Interviewer: The target is a BMC domain-containing protein: MSMSDALGMLETVGLTGIVEGGDAMSKAARVELLGWDKGGAGLVTVFCRGDVAAVKSAVEVGAQAAAKVGEVQTVNVIARPHDELWAVLGLASSSEGGPAVRALGIVETRGATGAIEASDAMVKLADVEVVKVQEIGGGDISVLVTGDVGSVNAAVGSGAEAAERVGELVSRHVIARPSEAAVSRFCR

The starting minibinder is: SAEDREFGELVDQLLEIINMPQFGSGIEFSFEKLFPHVRRKFKAPAYQARLREVRELFEERRRRHNQ

Predicted complex (target, then binder):
Amino acid sequence: MSMSDALGMLETVGLTGIVEGGDAMSKAARVELLGWDKGGAGLVTVFCRGDVAAVKSAVEVGAQAAAKVGEVQTVNVIARPHDELWAVLGLASSSEGGPAVRALGIVETRGATGAIEASDAMVKLADVEVVKVQEIGGGDISVLVTGDVGSVNAAVGSGAEAAERVGELVSRHVIARPSEAAVSRFCR
Amino acid sequence: SAEDREFGELVDQLLEIINMPQFGSGIEFSFEKLFPHVRRKFKAPAYQARLREVRELFEERRRRHNQ
């Protein structure tokens, strides 16, 4: 009997949920974090692969972590995807990890104005780098910054305040020690 | 035939995706990536007829989810 990888899926409302959940997945089980997709209207899904037991454990732990910072929509596992499904998904790991990062900060806004103001406030207040500005549909935008944990905490605080003054802050979060897998998939 | 078996395996995968317990955007992504690939690969009228049935099942599931 041949063994093949399972495909795991964790869907949340907002990018913060799958960033936290994806990080937790990669830390909790021997799975490969693949990538993620936008479903529109702020719905996003992160994928992983590995043996079926590891994938089931990873999506369960990931969903628990994501629920602390956002809204979990669905969790699914395909136990034995056909080889051609793997081929067309385009989720095979092909890139080396990005630069080593110490902490990852996330500020998610409804509307571009808040995202712009948050980004500006964060980089002016502390020694952080904006590594991603990601649209996820429905007008929701996520700003991801990196730097040491103290700088990221301060930056996220300032960015969230700036976003609230001009628009709607959806979420804010800091991952003090993100996995290299999560950084690679969400910040690349 | 080998072609019939390969087609059947891919249809089984599509049906598994459609029937996942928690329909959502990840399921839609997976279906919409695989379905056009299978449709392009298997041109005979019998295959195309079966694929139209599969697409309708997916659309029905999506409609029910969106209600």
């Amino acid at each position: 009997m041949s063994m093949s990888d399972a495909l795991g899926m964790l869907e949340t409302v907002g990018l913060t949920g799958i960033v936290e959940g994806g990080d937790a997945m990669s830390k909790a089980a021997r799975v490969e974090l693949l990538g993620w997709d936008k479903g529109g209207a702020g719905l996003v899904t992160v994928f992983c692969r590995g043996d079926v037991a590891a994938v089931k454990s990873a999506v369960e732990v990931g969903a628990q972590a994501a629920a602390k910072v956002g809204e979990v929509q669905t969790v699914n596992v395909i136990a034995r995807p056909h080889d051609e499904l793997w081929a067309v998904l385009g989720l095979a790991s092909s890139s080396e990890g990005g630069p080593a990062v110490r902490a990852l900060g996330i500020v998610e806004t409804r509307g571009a104005t808040g995202a712009i103001e948050a980004s500006d406030a964060m980089v002016k207040l502390a020694d952080v780098e904006v590594v991603k500005v990601q649209e996820i549909g429905g007008g929701d935008i996520s700003v991801l910054v990196t730097g040491d944990v103290g700088s990221v905490n301060a930056a996220v605080g300032s960015g969230a305040e700036a976003a609230e003054r001009v628009g709607e802050l959806v979420s804010r979060h800091v991952i003090a020690r993100p996995s290299e897998a999560a950084v690679s998939r969400f910040c690349r | 035939s080998a072609e019939d078996r390969e087609f059947g395996e891919l249809v089984d995968q599509l049906l598994e995706i459609i029937n996942m317990p928690q329909f959502g955007s990840g399921i839609e992504f997976s279906f919409e990536k695989l379905f056009p690939h299978v449709r392009r690969k298997f041109k005979a009228p019998a295959y195309q007829a079966r694929l139209r049935e599969v697409r309708e099942l997916f659309e029905e599931r999506r409609r029910r989810h969106n209600q």

All structures and effects on binding here are computational predictions, not measurements. What happens with Q22K/S25V?

Designer: The binder's loop residue Gln22 lies against target Thr74 and hydrogen-bonds with Val75 and Asn76, while its Ser25, in helix 2, bonds to target Glu11 and Thr45. Predicted affinity decreases sharply. Lys22 loses the Val75 bond, and Val25 rests against target Glu11, Gly39 and Leu43, keeping only its backbone bond to Glu11. The lost hydrogen bonds probably matter, though either replacement could be responsible.

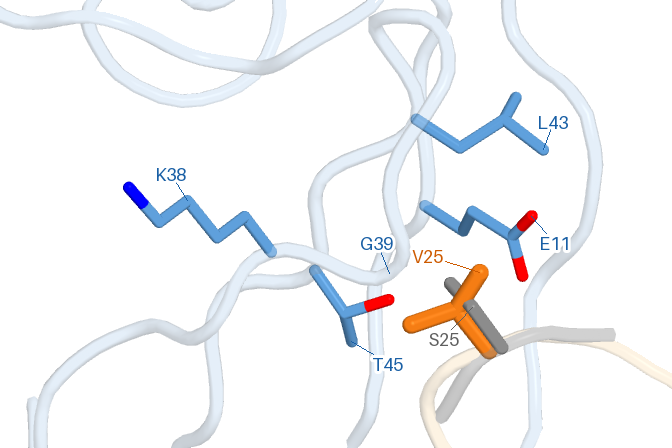
S25V near target Glu11 and Thr45, with the old side chain gray, the new one orange and target residues blue. Only one of the repeated predictions is pictured each time, with dashes for its possible hydrogen bonds; the text follows the consensus of the predictions, so the two can differ.

Interviewer: And M20F/S30G?

Designer: Binder Met20, in the loop, contacts target Asn76, and Ser30, in helix 2, grazes target Met9, Phe47, Leu85 and Leu89. This variant ranks far lower. It cannot be placed reliably on the target, so contacts offer no explanation.

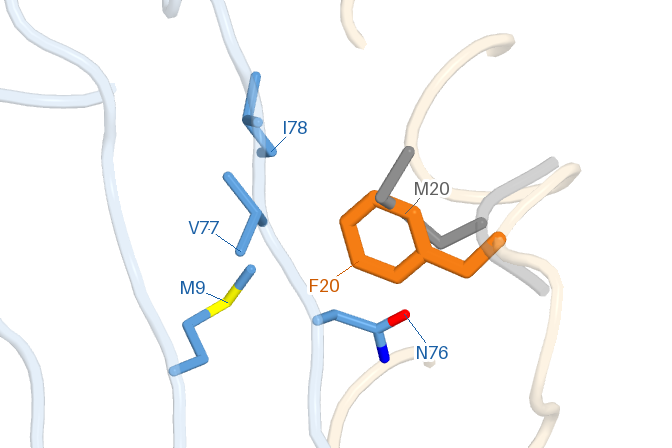
M20F with target Met9, Asn76, Val77 and Ile78.

Interviewer: What about M20Q/S30A?

Designer: Starting from those same Met20 and Ser30 contacts, the modelled interaction gets stronger, and this becomes the template for further replacements. Gln20 still meets target Asn76, and Ala30 brushes target Leu85 and Leu89. Alanine may steady the helix, but neither replacement can be credited alone.

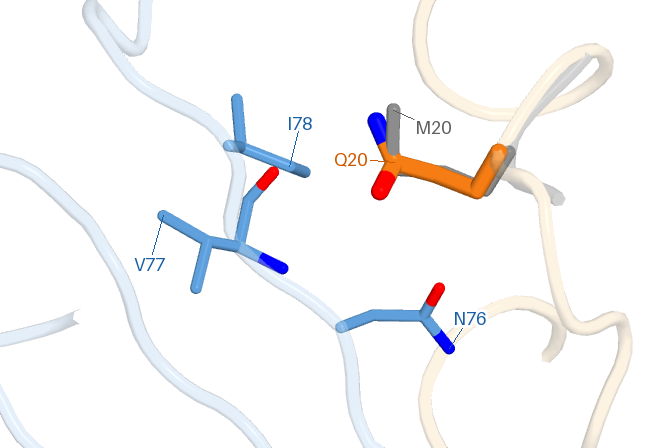
M20Q beside target Asn76, Val77 and Ile78.

Interviewer: How does E16K fare?

Designer: Binder Glu16, in helix 1, only skims target Ile78 and Ala79. Predicted affinity is essentially unchanged, so the template stays. Lys16 bonds to the backbone of target Ala79 and binder Gln20 gains contact with target Ile78, apparently to little effect.

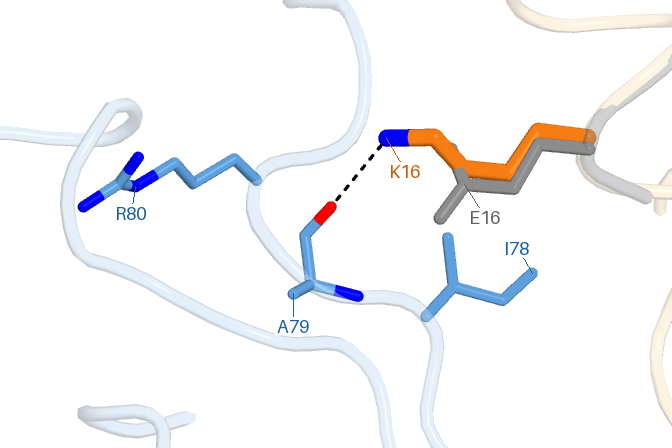
E16K with target Ile78, Ala79 and Arg80.

Interviewer: What does G26S do?

Designer: In the binder's helix 2, Gly26 hydrogen-bonds through its backbone to target Thr45. The calculation disfavors the replacement. Ser26 presses against target Met9 and Thr45 without that bond, while binder Ser25 loses its own Thr45 bond and binder Ile27 its Met9 contact. Even a small side chain seems to crowd this spot.

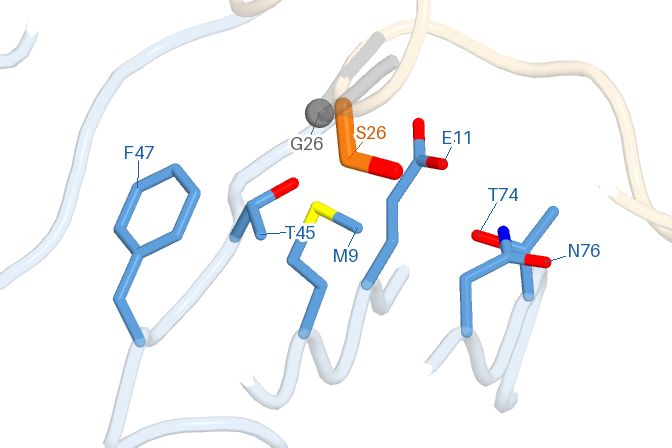
G26S among target Met9, Glu11 and Thr45.

Interviewer: And Q20N/S25F?

Designer: Binder Gln20 touches target Asn76, and Ser25 bonds to target Glu11 and Thr45. The variant is expected to be a much weaker binder. Asn20 gains bonds to target Asn76 and Val77, but Phe25 lies across target Asp37, Lys38, Gly39 and Thr45 with no hydroxyl to offer. Binder Ile17, Gly26 and Ile27 also lose contacts. The bulky ring is a plausible cause, though its effect is not isolated.

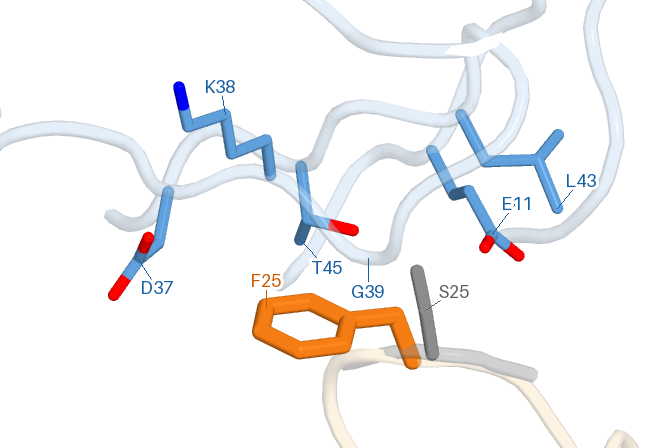
S25F with target Glu11, Asp37, Lys38, Gly39 and Thr45.

Interviewer: What comes of L10Q/F29L?

Designer: Binder Leu10, in helix 1, sits against target His82 and Glu84, and Phe29, in helix 2, covers target Asp37, Phe47 and Leu89. The modelled interaction gets much weaker. Gln10 keeps only His82, and Leu29 no longer reaches Leu89. Reduced packing at either site could account for it.

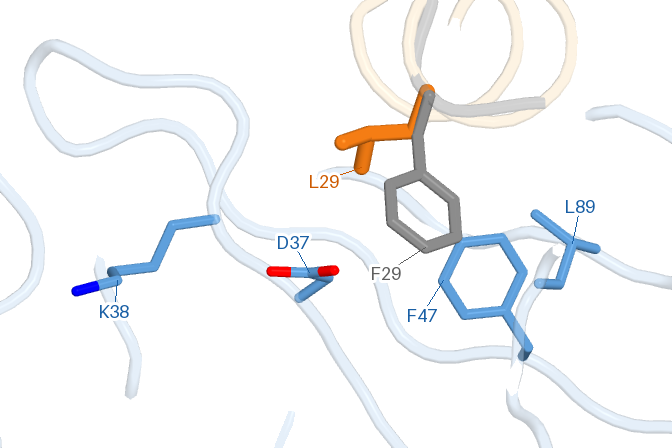
F29L near target Asp37, Phe47 and Leu89.

Interviewer: And F29R alone?

Designer: This removes the same ring from target Asp37, Phe47 and Leu89. The variant ranks about level with the template and is not kept. Arg29 forms a salt bridge with Asp37 and binder Gln20 gains hydrogen bonds, perhaps offsetting the lost packing and the loss of binder Gly26's bond to target Thr45.

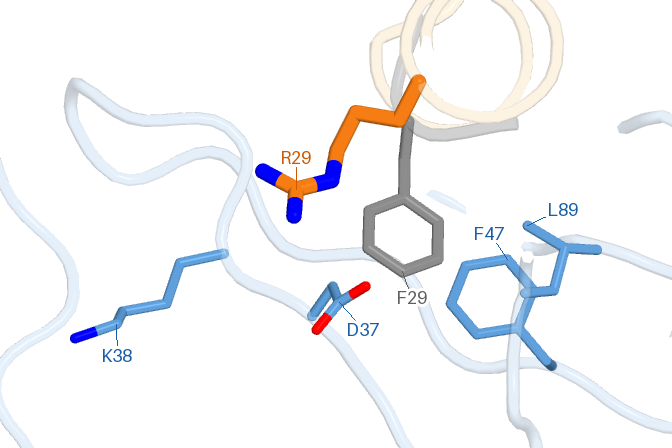
F29R near target Asp37, Phe47 and Leu89.

Interviewer: What about G26Y?

Designer: Binder Gly26 offers just its backbone bond to target Thr45. With tyrosine, predicted affinity decreases. The ring contacts target Met9, Asp37, Phe47 and Leu89, and its hydroxyl bonds to Asp37. However, binder Phe29 loses Asp37 and Phe47, and binder Ser25 loses its Thr45 bond, so the new contacts appear to come at the neighbors' expense.

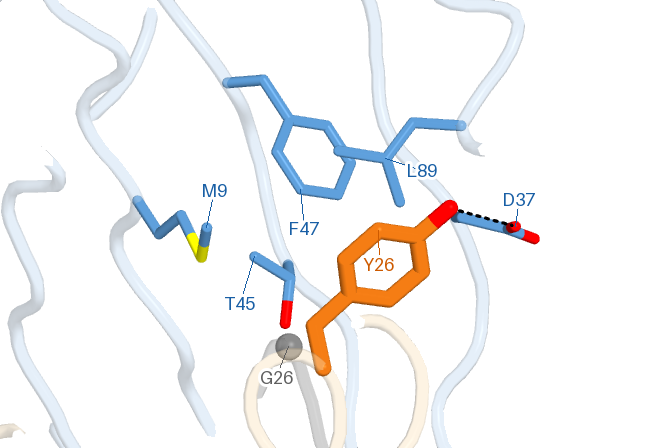
G26Y among target Met9, Asp37, Thr45, Phe47 and Leu89.

Interviewer: How does E6L fare?

Designer: Binder Glu6, in helix 1, sits close to target Glu84, another negative charge. Predicted affinity increases, and this variant becomes the template. Leu6 makes only light contact with target His82 and Glu84, while binder Glu9 gains a hydrogen bond to His82. Relief of charge repulsion is a likelier reason than new packing.

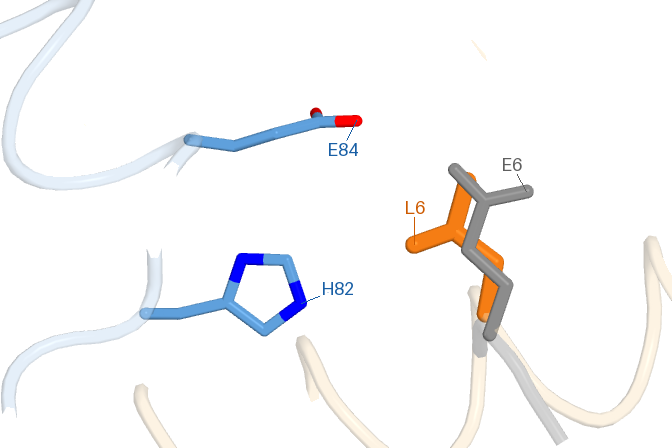
E6L beside target His82 and Glu84.

Interviewer: What happens with F23N?

Designer: Phe23, in the binder's loop, hardly reaches target Thr74. The variant ranks lower. Asn23 is similarly peripheral, but binder Gln22 loses its bond to the backbone of target Val75. The ring may help hold the loop in shape.

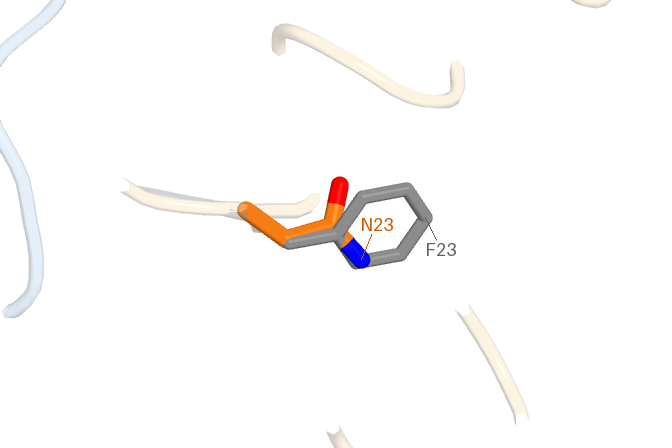
F23N, with no target residue near enough to be drawn.

Interviewer: And L10I?

Designer: Binder Leu10 rests on target His82 and Glu84. The modelled interaction holds about steady, and the template keeps leucine. Ile10 retains only the Glu84 contact, with small shifts elsewhere, suggesting that an aliphatic side chain of the same size is tolerated.

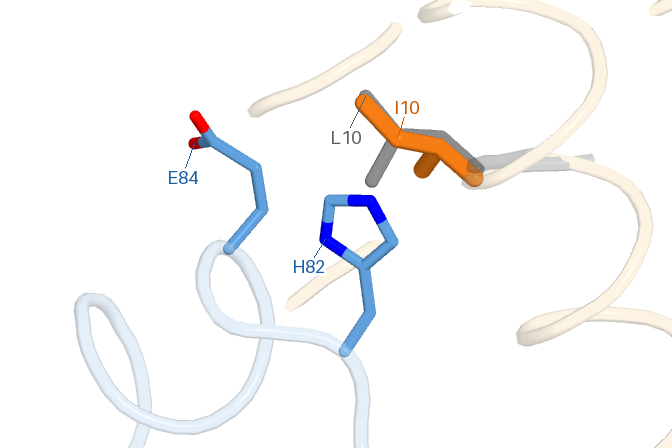
L10I beside target His82 and Glu84.

Interviewer: What about L10F?

Designer: It replaces that same leucine against target His82 and Glu84, and the calculation strongly disfavors it. Phe10 still touches both, so the contacts do not explain the drop. The larger, rigid ring might fit poorly.

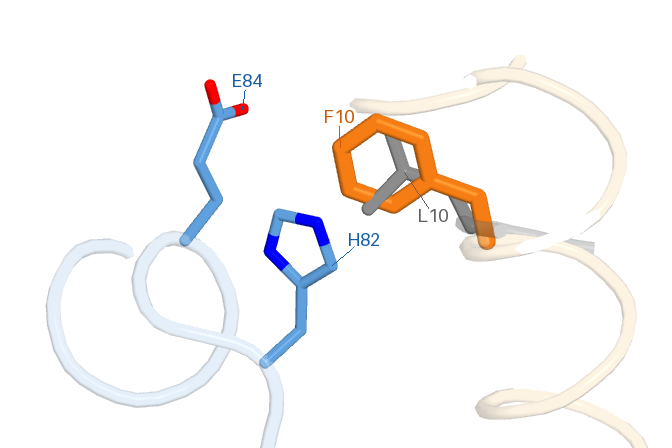
L10F beside target His82 and Glu84.

Interviewer: What does Q20W/Q22H do?

Designer: In this template, binder Gln20 only brushes target Asn76, Val77 and Ile78, while Gln22 contacts target Thr74 and bonds with Val75 and Asn76. Predicted affinity decreases steeply. Trp20 lies against Asn76 and Ile78, but His22 lacks the Val75 bond, as Lys22 did. That loss may contribute, though tryptophan's bulk cannot be ruled out.

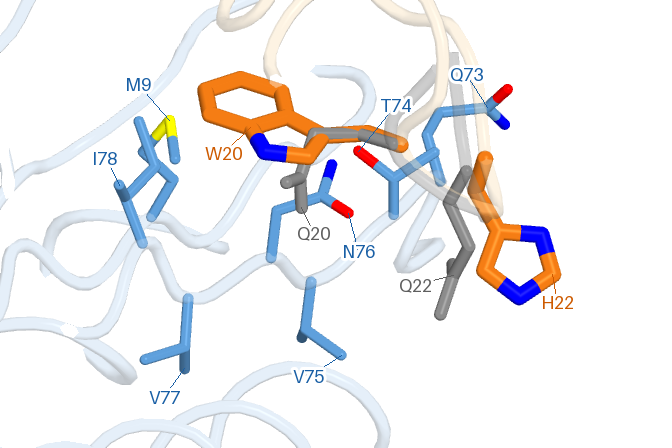
Q20W/Q22H with target Thr74, Val75, Asn76 and Ile78.

Interviewer: And K33R?

Designer: Binder Lys33, in helix 2, lies along target Val88 and Leu89. The ranking is about the same, so the template stands. Arg33 bonds to both residues' backbones but stays packed only against Val88, apparently an even trade.

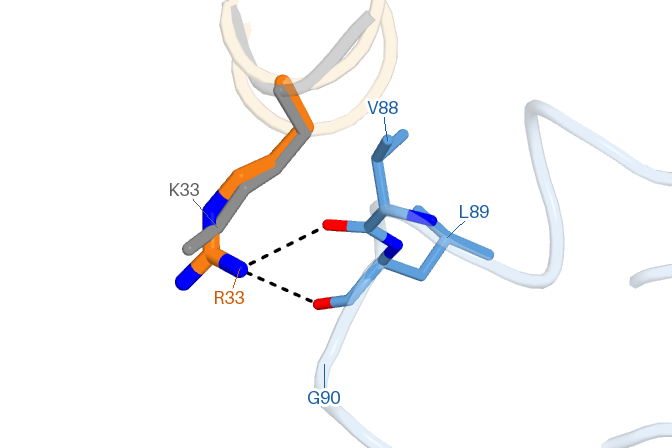
K33R with target Val88, Leu89 and Gly90.

Interviewer: Which design comes out best overall?

Designer: The one carrying E6L/M20Q/S30A. It has a confidently modelled interface and is expected to be a much stronger binder than the start.

Its sequence is: SAEDRLFGELVDQLLEIINQPQFGSGIEFAFEKLFPHVRRKFKAPAYQARLREVRELFEERRRRHNQ

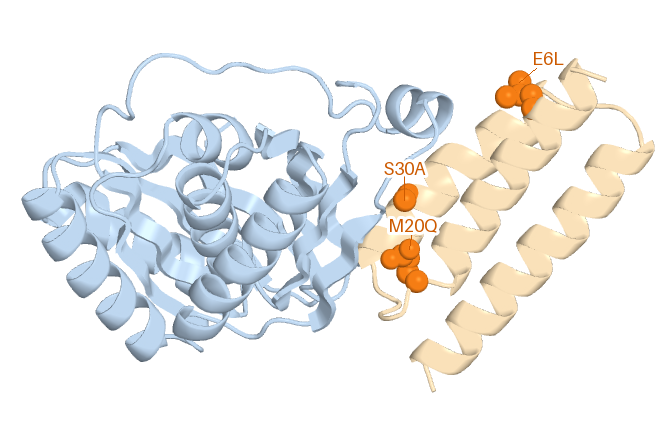
The final complex, with the target pale blue, the binder pale orange and side chains that differ from the start as orange spheres.

Interviewer: What does this target want from a binder?

Designer: Against the target's strands, the predictions favor small residues and well-placed hydrogen bonds. Binder Ser25 bonds to target Glu11 and Thr45, binder Gly26 leaves room for a close approach, and binder Gln22 reaches the backbone of target Val75, perhaps supported by binder Phe23. The evidence for Gln22 and Ser25 comes mainly from paired replacements, and Gln20 and Ala30 are favored as a pair. Binder position 29 accepts either an aromatic ring or an arginine that pairs with target Asp37.

Around target His82, Glu84, Leu85 and Val88, the best model uses nonpolar packing from binder Leu10, Ile17 and Leu34, with polar links from binder Glu9, Gln13, His37 and Lys41. Of these, only position 10 is varied, and leucine or isoleucine suits it. Nearby, position 33 takes lysine or arginine. The predictions favor avoiding a negative charge at position 6 beside target Glu84, phenylalanine at 10, and added bulk at 25 or 26, even when it brings new contacts.